Antibody Fv variants against a Mycobacteriales barnase inhibitor

The surface that this antibody Fv covered on the barnase inhibitor from Mycobacteriales consisted of an alanine-rich helix face, the aromatic loop that followed it, and a more polar loop carrying acidic side chains. All structures and effects described here came from computation, and none was measured in an experiment.

Target sequence: MNKSVAVDLGGMSTTAQLHAALSAVFGFPHFYGGNYPALVDCWSSLRYPDDQMSELVLDSLEDCVELRVAGAGSCSEDVLHTLLSAVTAVNHRAKLNGLDDVILVELTDSR

Starting Fv: VH: QVQLVQSGAEVKKPGASVKVSCKASGYTSDTDFVHWVRQAPGQGLEWMGYIVPFNSFTKYNEKFKGKATMTSDTSASTAYMELSSLRSDDTAVYYCARERFGKPGLQYWGQGTTVTVSS VL: DIVMTQSPSTLSASVGDRVTITCKASQSIRTGLAWYQQKPGKAPKLLISDVSTLQSGVPSRFSGSGSGTEFTLTISSLQPDDFATYFCQQEKFQLLTFGQGTKLEIK

Predicted complex (target, then binder):
């Protein structure tokens, strides 16, 4: 079953804030480094619960996260770029393994 | 390099509420986790939950959902924890503790706030 | 939920002794384990994070080890300042559980 997840980027000025928000919402491990490679690794493990890389997990290799993103128009460019680049990297890794996209992004405002 | 100062001791009657404050000074980040931990007399430590200051995200121990409410005022560098419908078994010392994002462990602790509930 | 059980509940020891306190998890955990020291009337103090990472300012006689379900705190040569209550704490996906505590008393 697909999972719907919301994140609000509104007013974020640092990528540290982005990593903290995503870590909280997904329940990443205590050793989560709060950086781009760590995010790609944790998200790439969403379909593999035995990896223990997040509390939120997908039930099958065919399930995805529907990531609803608010506030993209009022966060720094670095925050938005980091988020979207990580999504792209995770989905590319899945495609190289013959799987559908892991994370589908929906921007929930006009920007 | 971080100091947490909590509000003073409280004596309350059953059915009342209490709001404990935790003011931070020194080098802090609004992405830190601000935890609340209680310790009943002669007992061990019990984790209640945390709040993240920059977005007020909260995670509660299920035992305290509906009992405790955690809030934060980032402009004042102060976190709050409110207990409702107090009972005598809520008598305890309540600590705030601060954990840096990405550095596991509750490194900084407030001095504790004693809440006494008696009829 | 993960239950953290400490043993012993009370430990009597002399200055200079090697002391070991054990913490057992009801489920296997990776590295989300910390140790705290608490003296009467004081807030807890973080000693060790991530099983074995010694915190700044903590004496090198303290060490942590373990994996899976069993973890230990060792004090290699007990000093007078070490008489206190010790707690282990598990953190998994940002949910925390403390052990019940071990009181270390002077013999």
């Amino acid at each position: 079953m697909n999972k719907s997840v919301a994140v609000d980027l509104g007013g974020m000025s640092t990528t540290a804030q982005l990593h903290a928000a995503l870590s909280a919402v997904f329940g990443f491990p205590h050793f989560y480094g709060g950086n781009y490679p760590a995010l790609v690794d944790c998200w790439s493990s969403l379909r593999y619960p035995d990896d223990q890389m997040s509390e939120l997990v997908l039930d099958s290799l065919e399930d995805c996260v529907e990531l609803r993103v608010a506030g993209a128009g009022s966060c720094s460019e670095d925050v938005l770029h980091t988020l979207l680049s990580a999504v792209t990297a995770v989905n590319h890794r899945a495609k190289l393994n013959g799987l559908d996209d892991v994370i589908l992004v929906e921007l929930t405002d006009s920007r | 390099q971080v100091q947490l100062v909590q509000s003073g001791a409280e004596v309350k009657k059953p059915g009342a509420s209490v709001k404990v404050s935790c003011k931070a000074s020194g080098y802090t980040s609004d992405t830190d986790f601000v935890h609340w931990v209680r310790q009943a007399p002669g007992q061990g430590l019990e984790w209640m939950g945390y709040i993240v200051p920059f977005n007020s995200f909260t995670k509660y121990n299920e035992k305290f959902k509906g009992k405790a409410t955690m809030t934060s005022d980032t402009s004042a560098s102060t976190a709050y924890m409110e207990l409702s419908s107090l009972r005598s078994d809520d008598t305890a010392v309540y600590y705030c503790a601060r954990e840096r994002f990405g550095k596991p462990g509750l490194q900084y602790w407030g001095q504790g706030t004693t809440v006494t509930v008696s009829s | 939920d993960i239950v953290m059980t400490q043993s012993p509940s009370t430990l009597s020891a002399s200055v200079g002794d090697r002391v070991t306190i054990t913490c057992k998890a009801s489920q296997s955990i990776r590295t989300g384990l910390a140790w705290y020291q608490q003296k009467p009337g004081k807030a807890p103090k973080l000693l060790i994070s991530d099983v074995s990472t010694l915190q700044s300012g903590v004496p090198s006689r303290f060490s942590g080890s373990g994996s899976g379900t069993e973890f230990t705190l060792t004090i290699s040569s007990l000093q007078p300042d070490d008489f206190a209550t010790y707690f282990c704490q598990q953190e998994k996906f940002q949910l925390l559980t403390f052990g019940q505590g071990t009181k270390l008393e002077i013999k």

The prefixes H: and L: mark the antibody's heavy and light chains, and residues without a prefix belong to the target. Numbering is sequential along each chain.

At the start, H:Asp30, H:Thr31, H:Phe54 and H:Phe57 lay along the helix, while H:Phe101 of CDR-H3 sat between the helix and the aromatic loop. CDR-L3 reached both the aromatic and the polar loop. Each mutant was made from and compared with the reference, meaning the best design up to that point.

1. H:Thr31Leu + L:Thr31Phe enlarged a CDR-H1 threonine that rested against Gln17 and Ala20 and a CDR-L1 threonine that only grazed Phe31. The mutant was predicted to bind far worse, and no reliable complex could be modelled. Crowding was a plausible cause, although it could have arisen at either site.

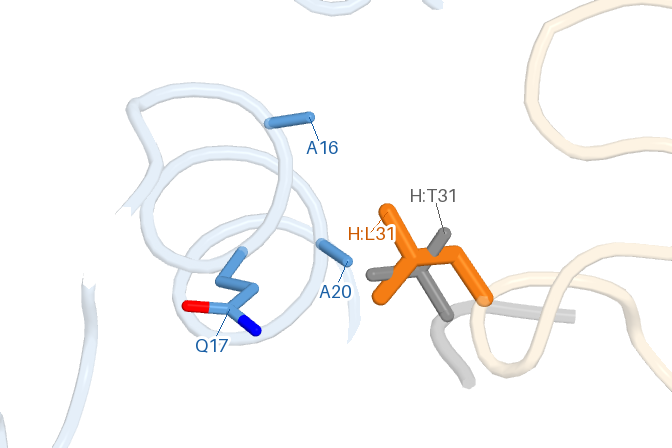
H:Thr31Leu beside Ala16, Gln17 and Ala20, with the old side chain in gray, the new one in orange and target residues in blue. In every panel, a dashed line is a polar contact in that particular model; the text counts only contacts that most of the models share.

2. In H:Lys59Asn + L:Phe93Val, the original CDR-H2 lysine formed a salt bridge with Glu55, and the CDR-L3 phenylalanine lay across Gln52, Ser54 and Glu55. The pair was far inferior by the score. Its binding geometry was uncertain, but removing a charge and a broad ring together probably loosened the hold on the polar loop.

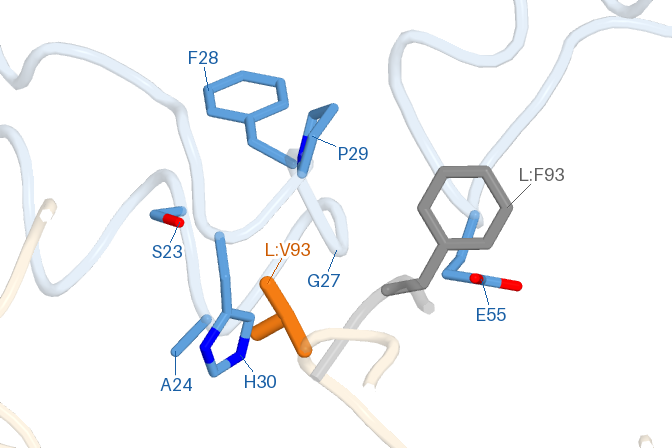
L:Phe93Val with Ser23, Ala24, Gly27 to His30, and Glu55.

3. H:Phe101Ile + L:Glu91Asn replaced the CDR-H3 ring that contacted His19, Ala20, Ser23, Tyr32 and Gly34, along with a CDR-L3 glutamate lying against His30. This was predicted to improve binding, and the mutant became the reference. Isoleucine kept the ring's partners except Ser23, while asparagine only brushed His30. Elsewhere, H:Gly102 gained a main-chain hydrogen bond with Tyr32, H:Thr31 reached Ala16, and L:Lys92 met Gln52. Removing a carboxylate that was costly to desolvate may have helped, but neither substitution was tested alone.

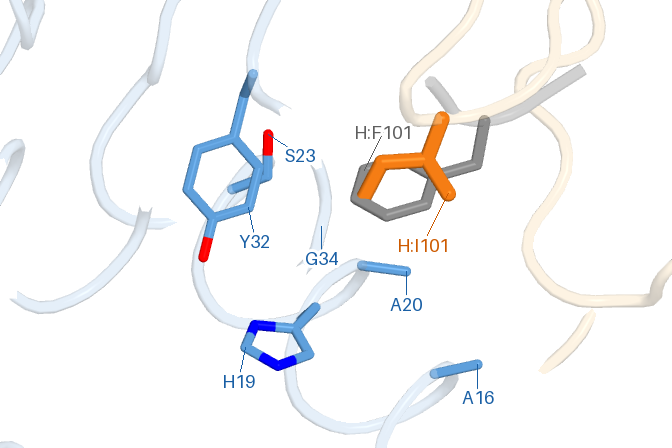
H:Phe101Ile among His19, Ala20, Ser23, Tyr32 and Gly34.

4. H:Phe54Ser + L:Phe93Ile removed one ring from Met12 and Gln17, which CDR-H2 covered, and another from Pro29, Gln52, Ser54 and Glu55. Binding was predicted to be severely impaired, and the Fv could not be placed with confidence. Serine offers little nonpolar surface and isoleucine lacks a flat face, so either could have spoiled the fit.

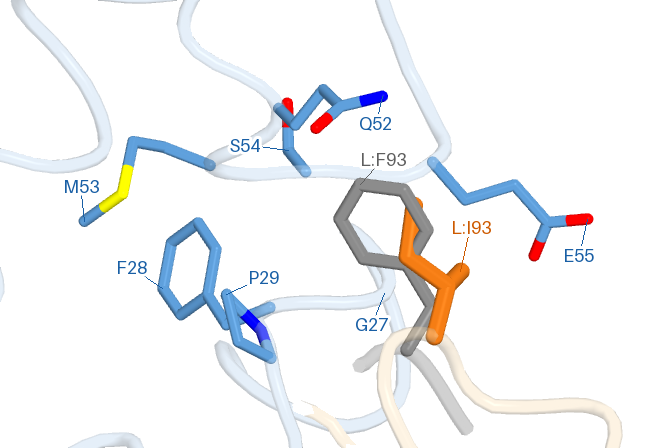
L:Phe93Ile near Pro29, Gln52, Ser54 and Glu55.

5. L:Gln94Tyr changed a CDR-L3 glutamine that hydrogen-bonded to the backbone of Ser23 and Phe28 and to the Ser23 side chain, and also touched Gly27. This single substitution was predicted to impair binding greatly. No dependable structure emerged. A glutamine amide can both donate and accept hydrogen bonds in a small space, which a bulky phenol probably could not reproduce.

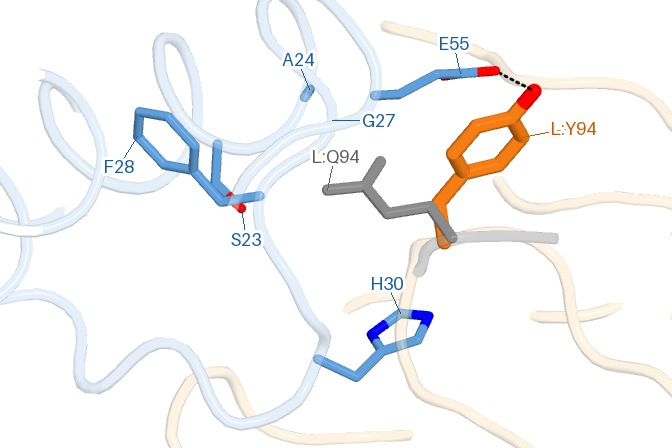
L:Gln94Tyr with Ser23, Gly27 and Phe28.

6. L:Asn91Tyr + L:Gln94Asn enlarged the residue at the edge of His30 and shortened the glutamine bonded to Ser23 and Phe28. By the score the mutant was far inferior, and its contacts could not be assigned. The shorter amide may have fallen short of the target backbone, though the added tyrosine could also have been responsible.

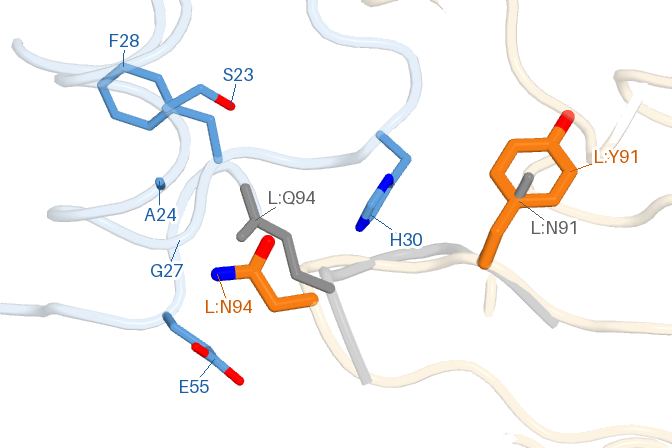
L:Asn91Tyr + L:Gln94Asn with Ser23, Phe28 and His30.

7. H:His35Leu + L:Gln94Thr altered a CDR-H1 histidine in marginal contact with His30, together with the same hydrogen-bonding glutamine. The Fv was predicted to bind much worse and had no well-defined position on the target. Threonine presumably lacked the reach of glutamine, while the effect of the leucine remained unresolved.

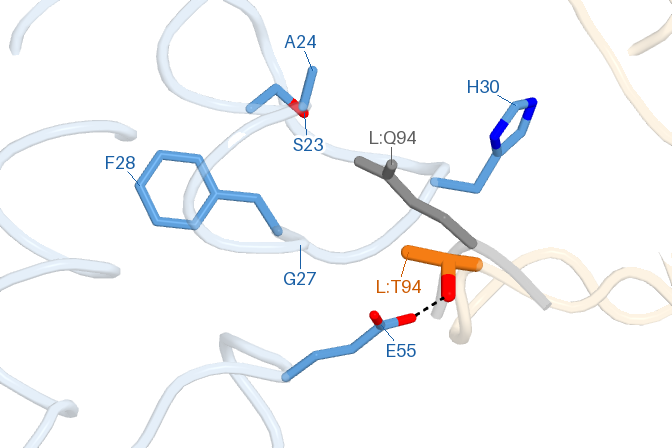
L:Gln94Thr near Ser23, Gly27 and Phe28.

8. H:Thr31His + L:Gln94Tyr introduced rings where threonine met Ala16, Gln17 and Ala20 and where glutamine held Ser23 and Phe28. The combination was far inferior by the score, with no trustworthy model of the complex. Because the tyrosine alone had caused a large loss in mutant 5, this said little about the histidine.

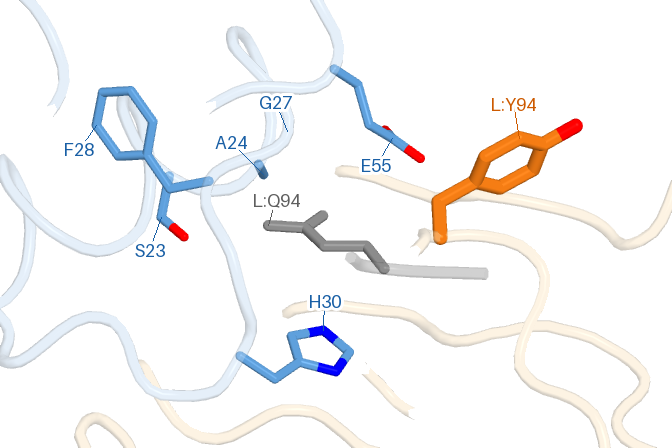
L:Gln94Tyr laid onto the reference pose, with Ser23, Gly27 and Phe28.

9. H:Gly102Ala added a methyl group to the CDR-H3 glycine whose backbone paired with that of Tyr32. The mutant was predicted to bind far worse, and its placement was unreliable. The loop may have needed a backbone conformation that favors glycine, or there may have been no room for a side chain.

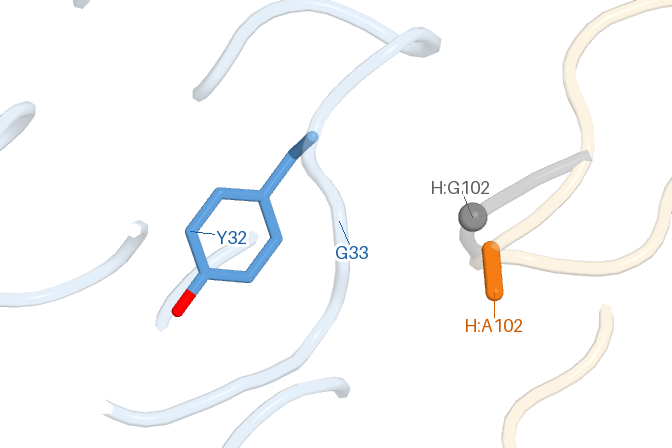
H:Gly102Ala laid onto the reference pose, beside Tyr32 and Gly33.

10. H:Thr31Val + L:Ser28Ile replaced the threonine on Ala16, Gln17 and Ala20 and a CDR-L1 serine that skimmed Gln52. Together they were predicted to impair binding. Both new residues kept the old contacts, but L:Arg30 and L:Lys92 no longer leaned on Gln52, and L:Phe93 lost Pro29. These losses suggested a disturbed light-chain fit, without excluding a role for the missing threonine hydroxyl.

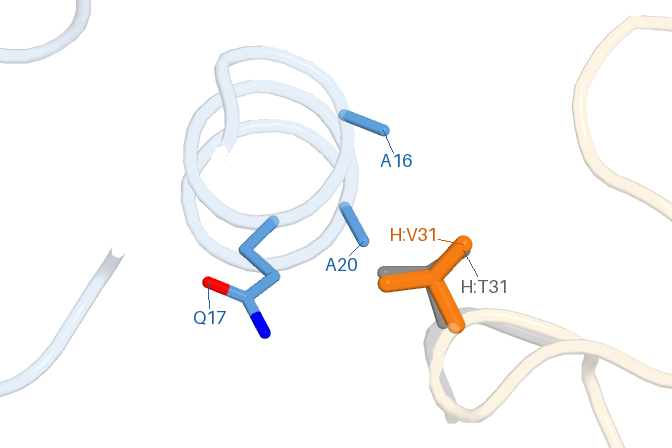
H:Thr31Val against Ala16, Gln17 and Ala20.

11. H:Thr31Leu + L:Arg30Asn changed that helix-facing threonine and a CDR-L1 arginine, which lay along Gln52 and hydrogen-bonded to the Asp51 backbone. The result was much inferior by the score and yielded no credible complex. H:Thr31Leu was shared with mutant 1, consistent with limited room at the helix, but asparagine was also probably too short to reach Asp51.

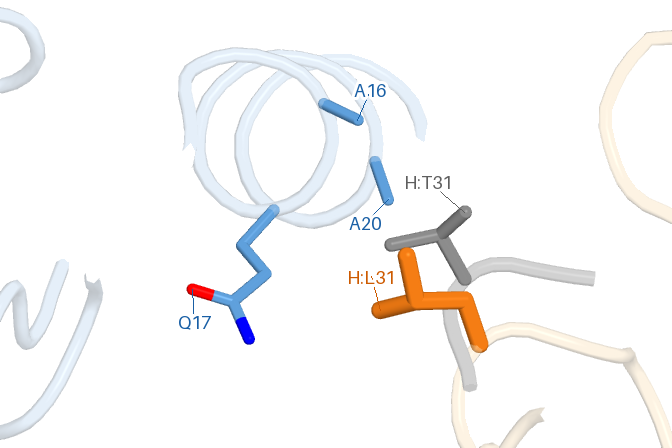
H:Thr31Leu with Ala16, Gln17 and Ala20.

12. H:Phe54Tyr + L:Arg30Lys made conservative changes to the ring on Met12 and Gln17 and to the arginine at Asp51 and Gln52. This mutant was predicted to bind far worse, leaving no contacts that could be trusted. A hydroxyl might have been unwelcome near Met12, or lysine might have kept the charge without arginine's hydrogen-bonding geometry.

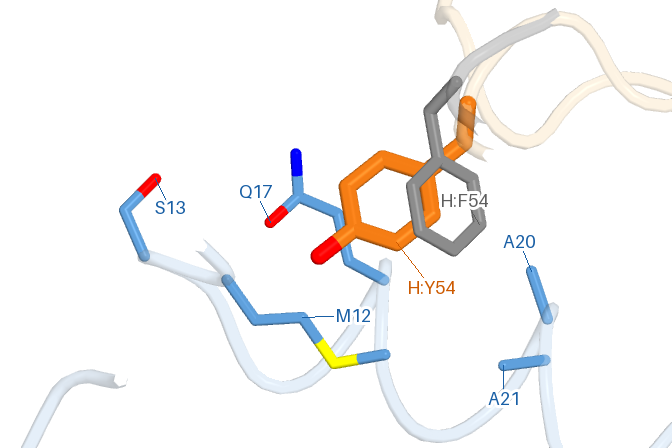
H:Phe54Tyr laid onto the reference pose, near Met12, Gln17 and Ala21.

13. H:Ile101Phe + L:Lys92Leu restored the ring where isoleucine touched His19, Ala20, Tyr32 and Gly34, and replaced the CDR-L3 lysine resting on Gln52. The mutant was superior by the score and became the reference. Phenylalanine regained Ser23, L:Leu92 formed a main-chain hydrogen bond with His30, and the L:Leu95 backbone bonded to Glu55. Meanwhile H:Thr31 lost Ala16, H:Gly102 lost its bond to Tyr32, and L:Gln94 lost its bond to the Ser23 backbone. The gain could have come from fuller packing or from a resettled CDR-L3, and the Tyr32 bond appeared dispensable.

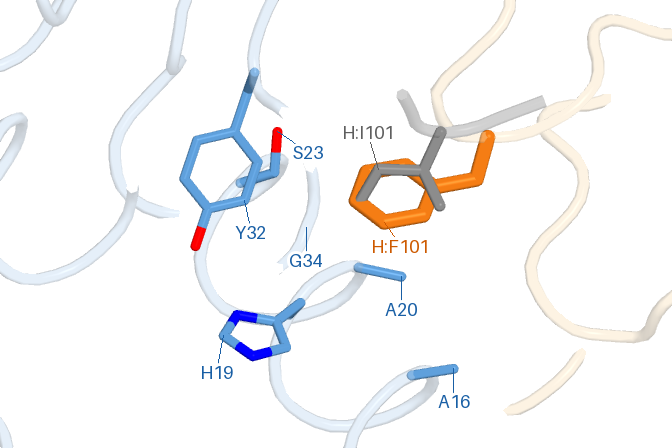
H:Ile101Phe among His19, Ala20, Ser23, Tyr32 and Gly34.

14. L:Leu95Arg put a positive charge at a CDR-L3 position that had engaged Glu55 only through its backbone. It was predicted to improve binding and was carried forward. The arginine formed a salt bridge with Glu55, and this charge pairing was the likely source of the gain. Next to it, L:Gln94 recovered its bond to the Ser23 backbone while giving up its Gly27 contact and a backbone bond to Glu55.

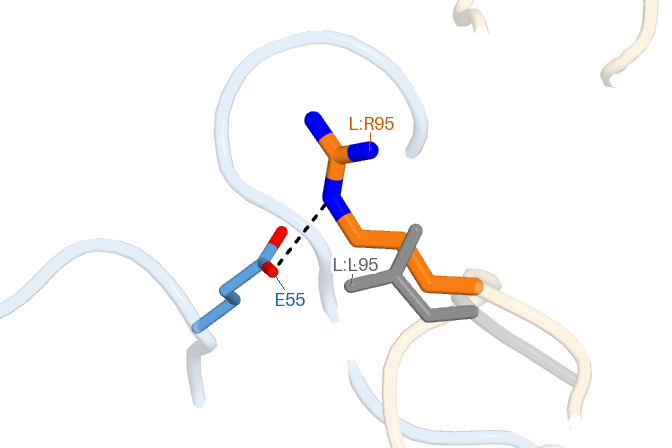
L:Leu95Arg beside Glu55.

15. H:Phe101Ser placed a small polar residue where the ring contacted His19, Ala20, Ser23, Tyr32 and Gly34. The mutant was predicted to bind worse, so phenylalanine stayed. Serine made no persistent contact with the target. Since isoleucine had covered most of this patch, the position seemed to need hydrophobic bulk, though not necessarily a ring.

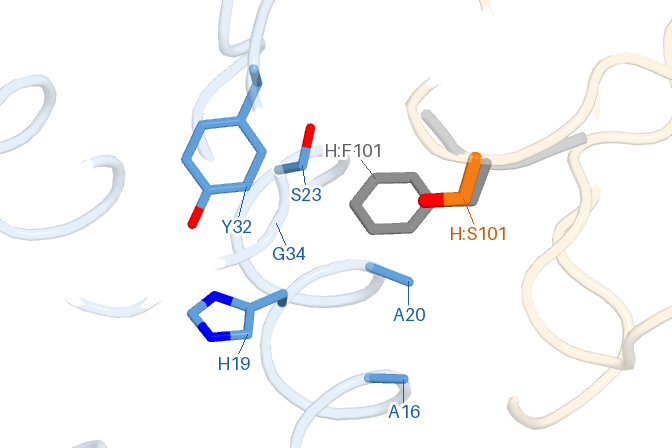
H:Phe101Ser with His19, Ala20, Ser23, Tyr32 and Gly34.

16. H:Val52Leu lengthened a CDR-H2 side chain that had no stable contact with the target. The resulting Fv was predicted to bind better and became the reference. Leucine reached Ala20, although H:Tyr50 lost its contact with Ala24. The extra carbon probably filled a nonpolar gap above the alanine methyl group.

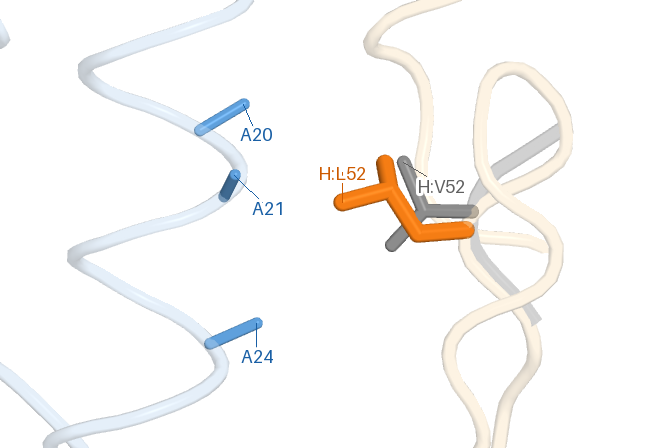
H:Val52Leu near Ala20, Ala21 and Ala24.

Mutant 16 was the best design overall, differing from the start by H:Val52Leu + L:Glu91Asn + L:Lys92Leu + L:Leu95Arg. It was predicted to bind far better than the starting Fv, and its interface was modelled with confidence.

Final Fv: VH: QVQLVQSGAEVKKPGASVKVSCKASGYTSDTDFVHWVRQAPGQGLEWMGYILPFNSFTKYNEKFKGKATMTSDTSASTAYMELSSLRSDDTAVYYCARERFGKPGLQYWGQGTTVTVSS VL: DIVMTQSPSTLSASVGDRVTITCKASQSIRTGLAWYQQKPGKAPKLLISDVSTLQSGVPSRFSGSGSGTEFTLTISSLQPDDFATYFCQQNLFQRLTFGQGTKLEIK

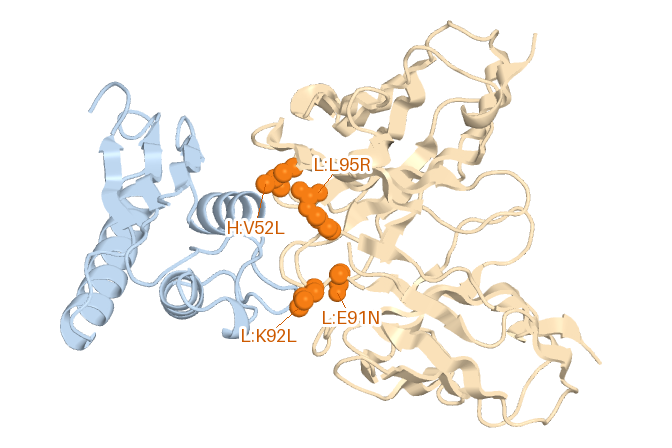
The final complex, with the target in pale blue, the Fv in pale orange and side chains that differ from the start as orange spheres.

Along the target's helix, the predictions favored well-fitted nonpolar side chains: H:Leu52 on Ala20, and a large hydrophobe such as H:Phe101 between the helix and Tyr32. The best design also kept H:Phe54 on Met12, H:Phe57 on Ala24 and Val25, and the compact H:Asp30 and H:Thr31 at Gln17.

At the loops, they favored precise polar contacts, with the L:Gln94 amide reaching Ser23 and Phe28 and the positive charges of L:Arg95 and H:Lys59 flanking Glu55. L:Phe93 and L:Arg30 covered the region around Gln52, while His30 met neutral L:Asn91 and the L:Leu92 backbone, although support for these residues and for H:Lys59 came only from paired substitutions.

The clearest things to avoid were tyrosine in place of L:Gln94, even a methyl group at H:Gly102, and a small polar replacement for H:Phe101. Less directly, the predictions also argued against shortening L:Gln94, enlarging H:Thr31, and replacing H:Phe54, L:Phe93 or L:Arg30.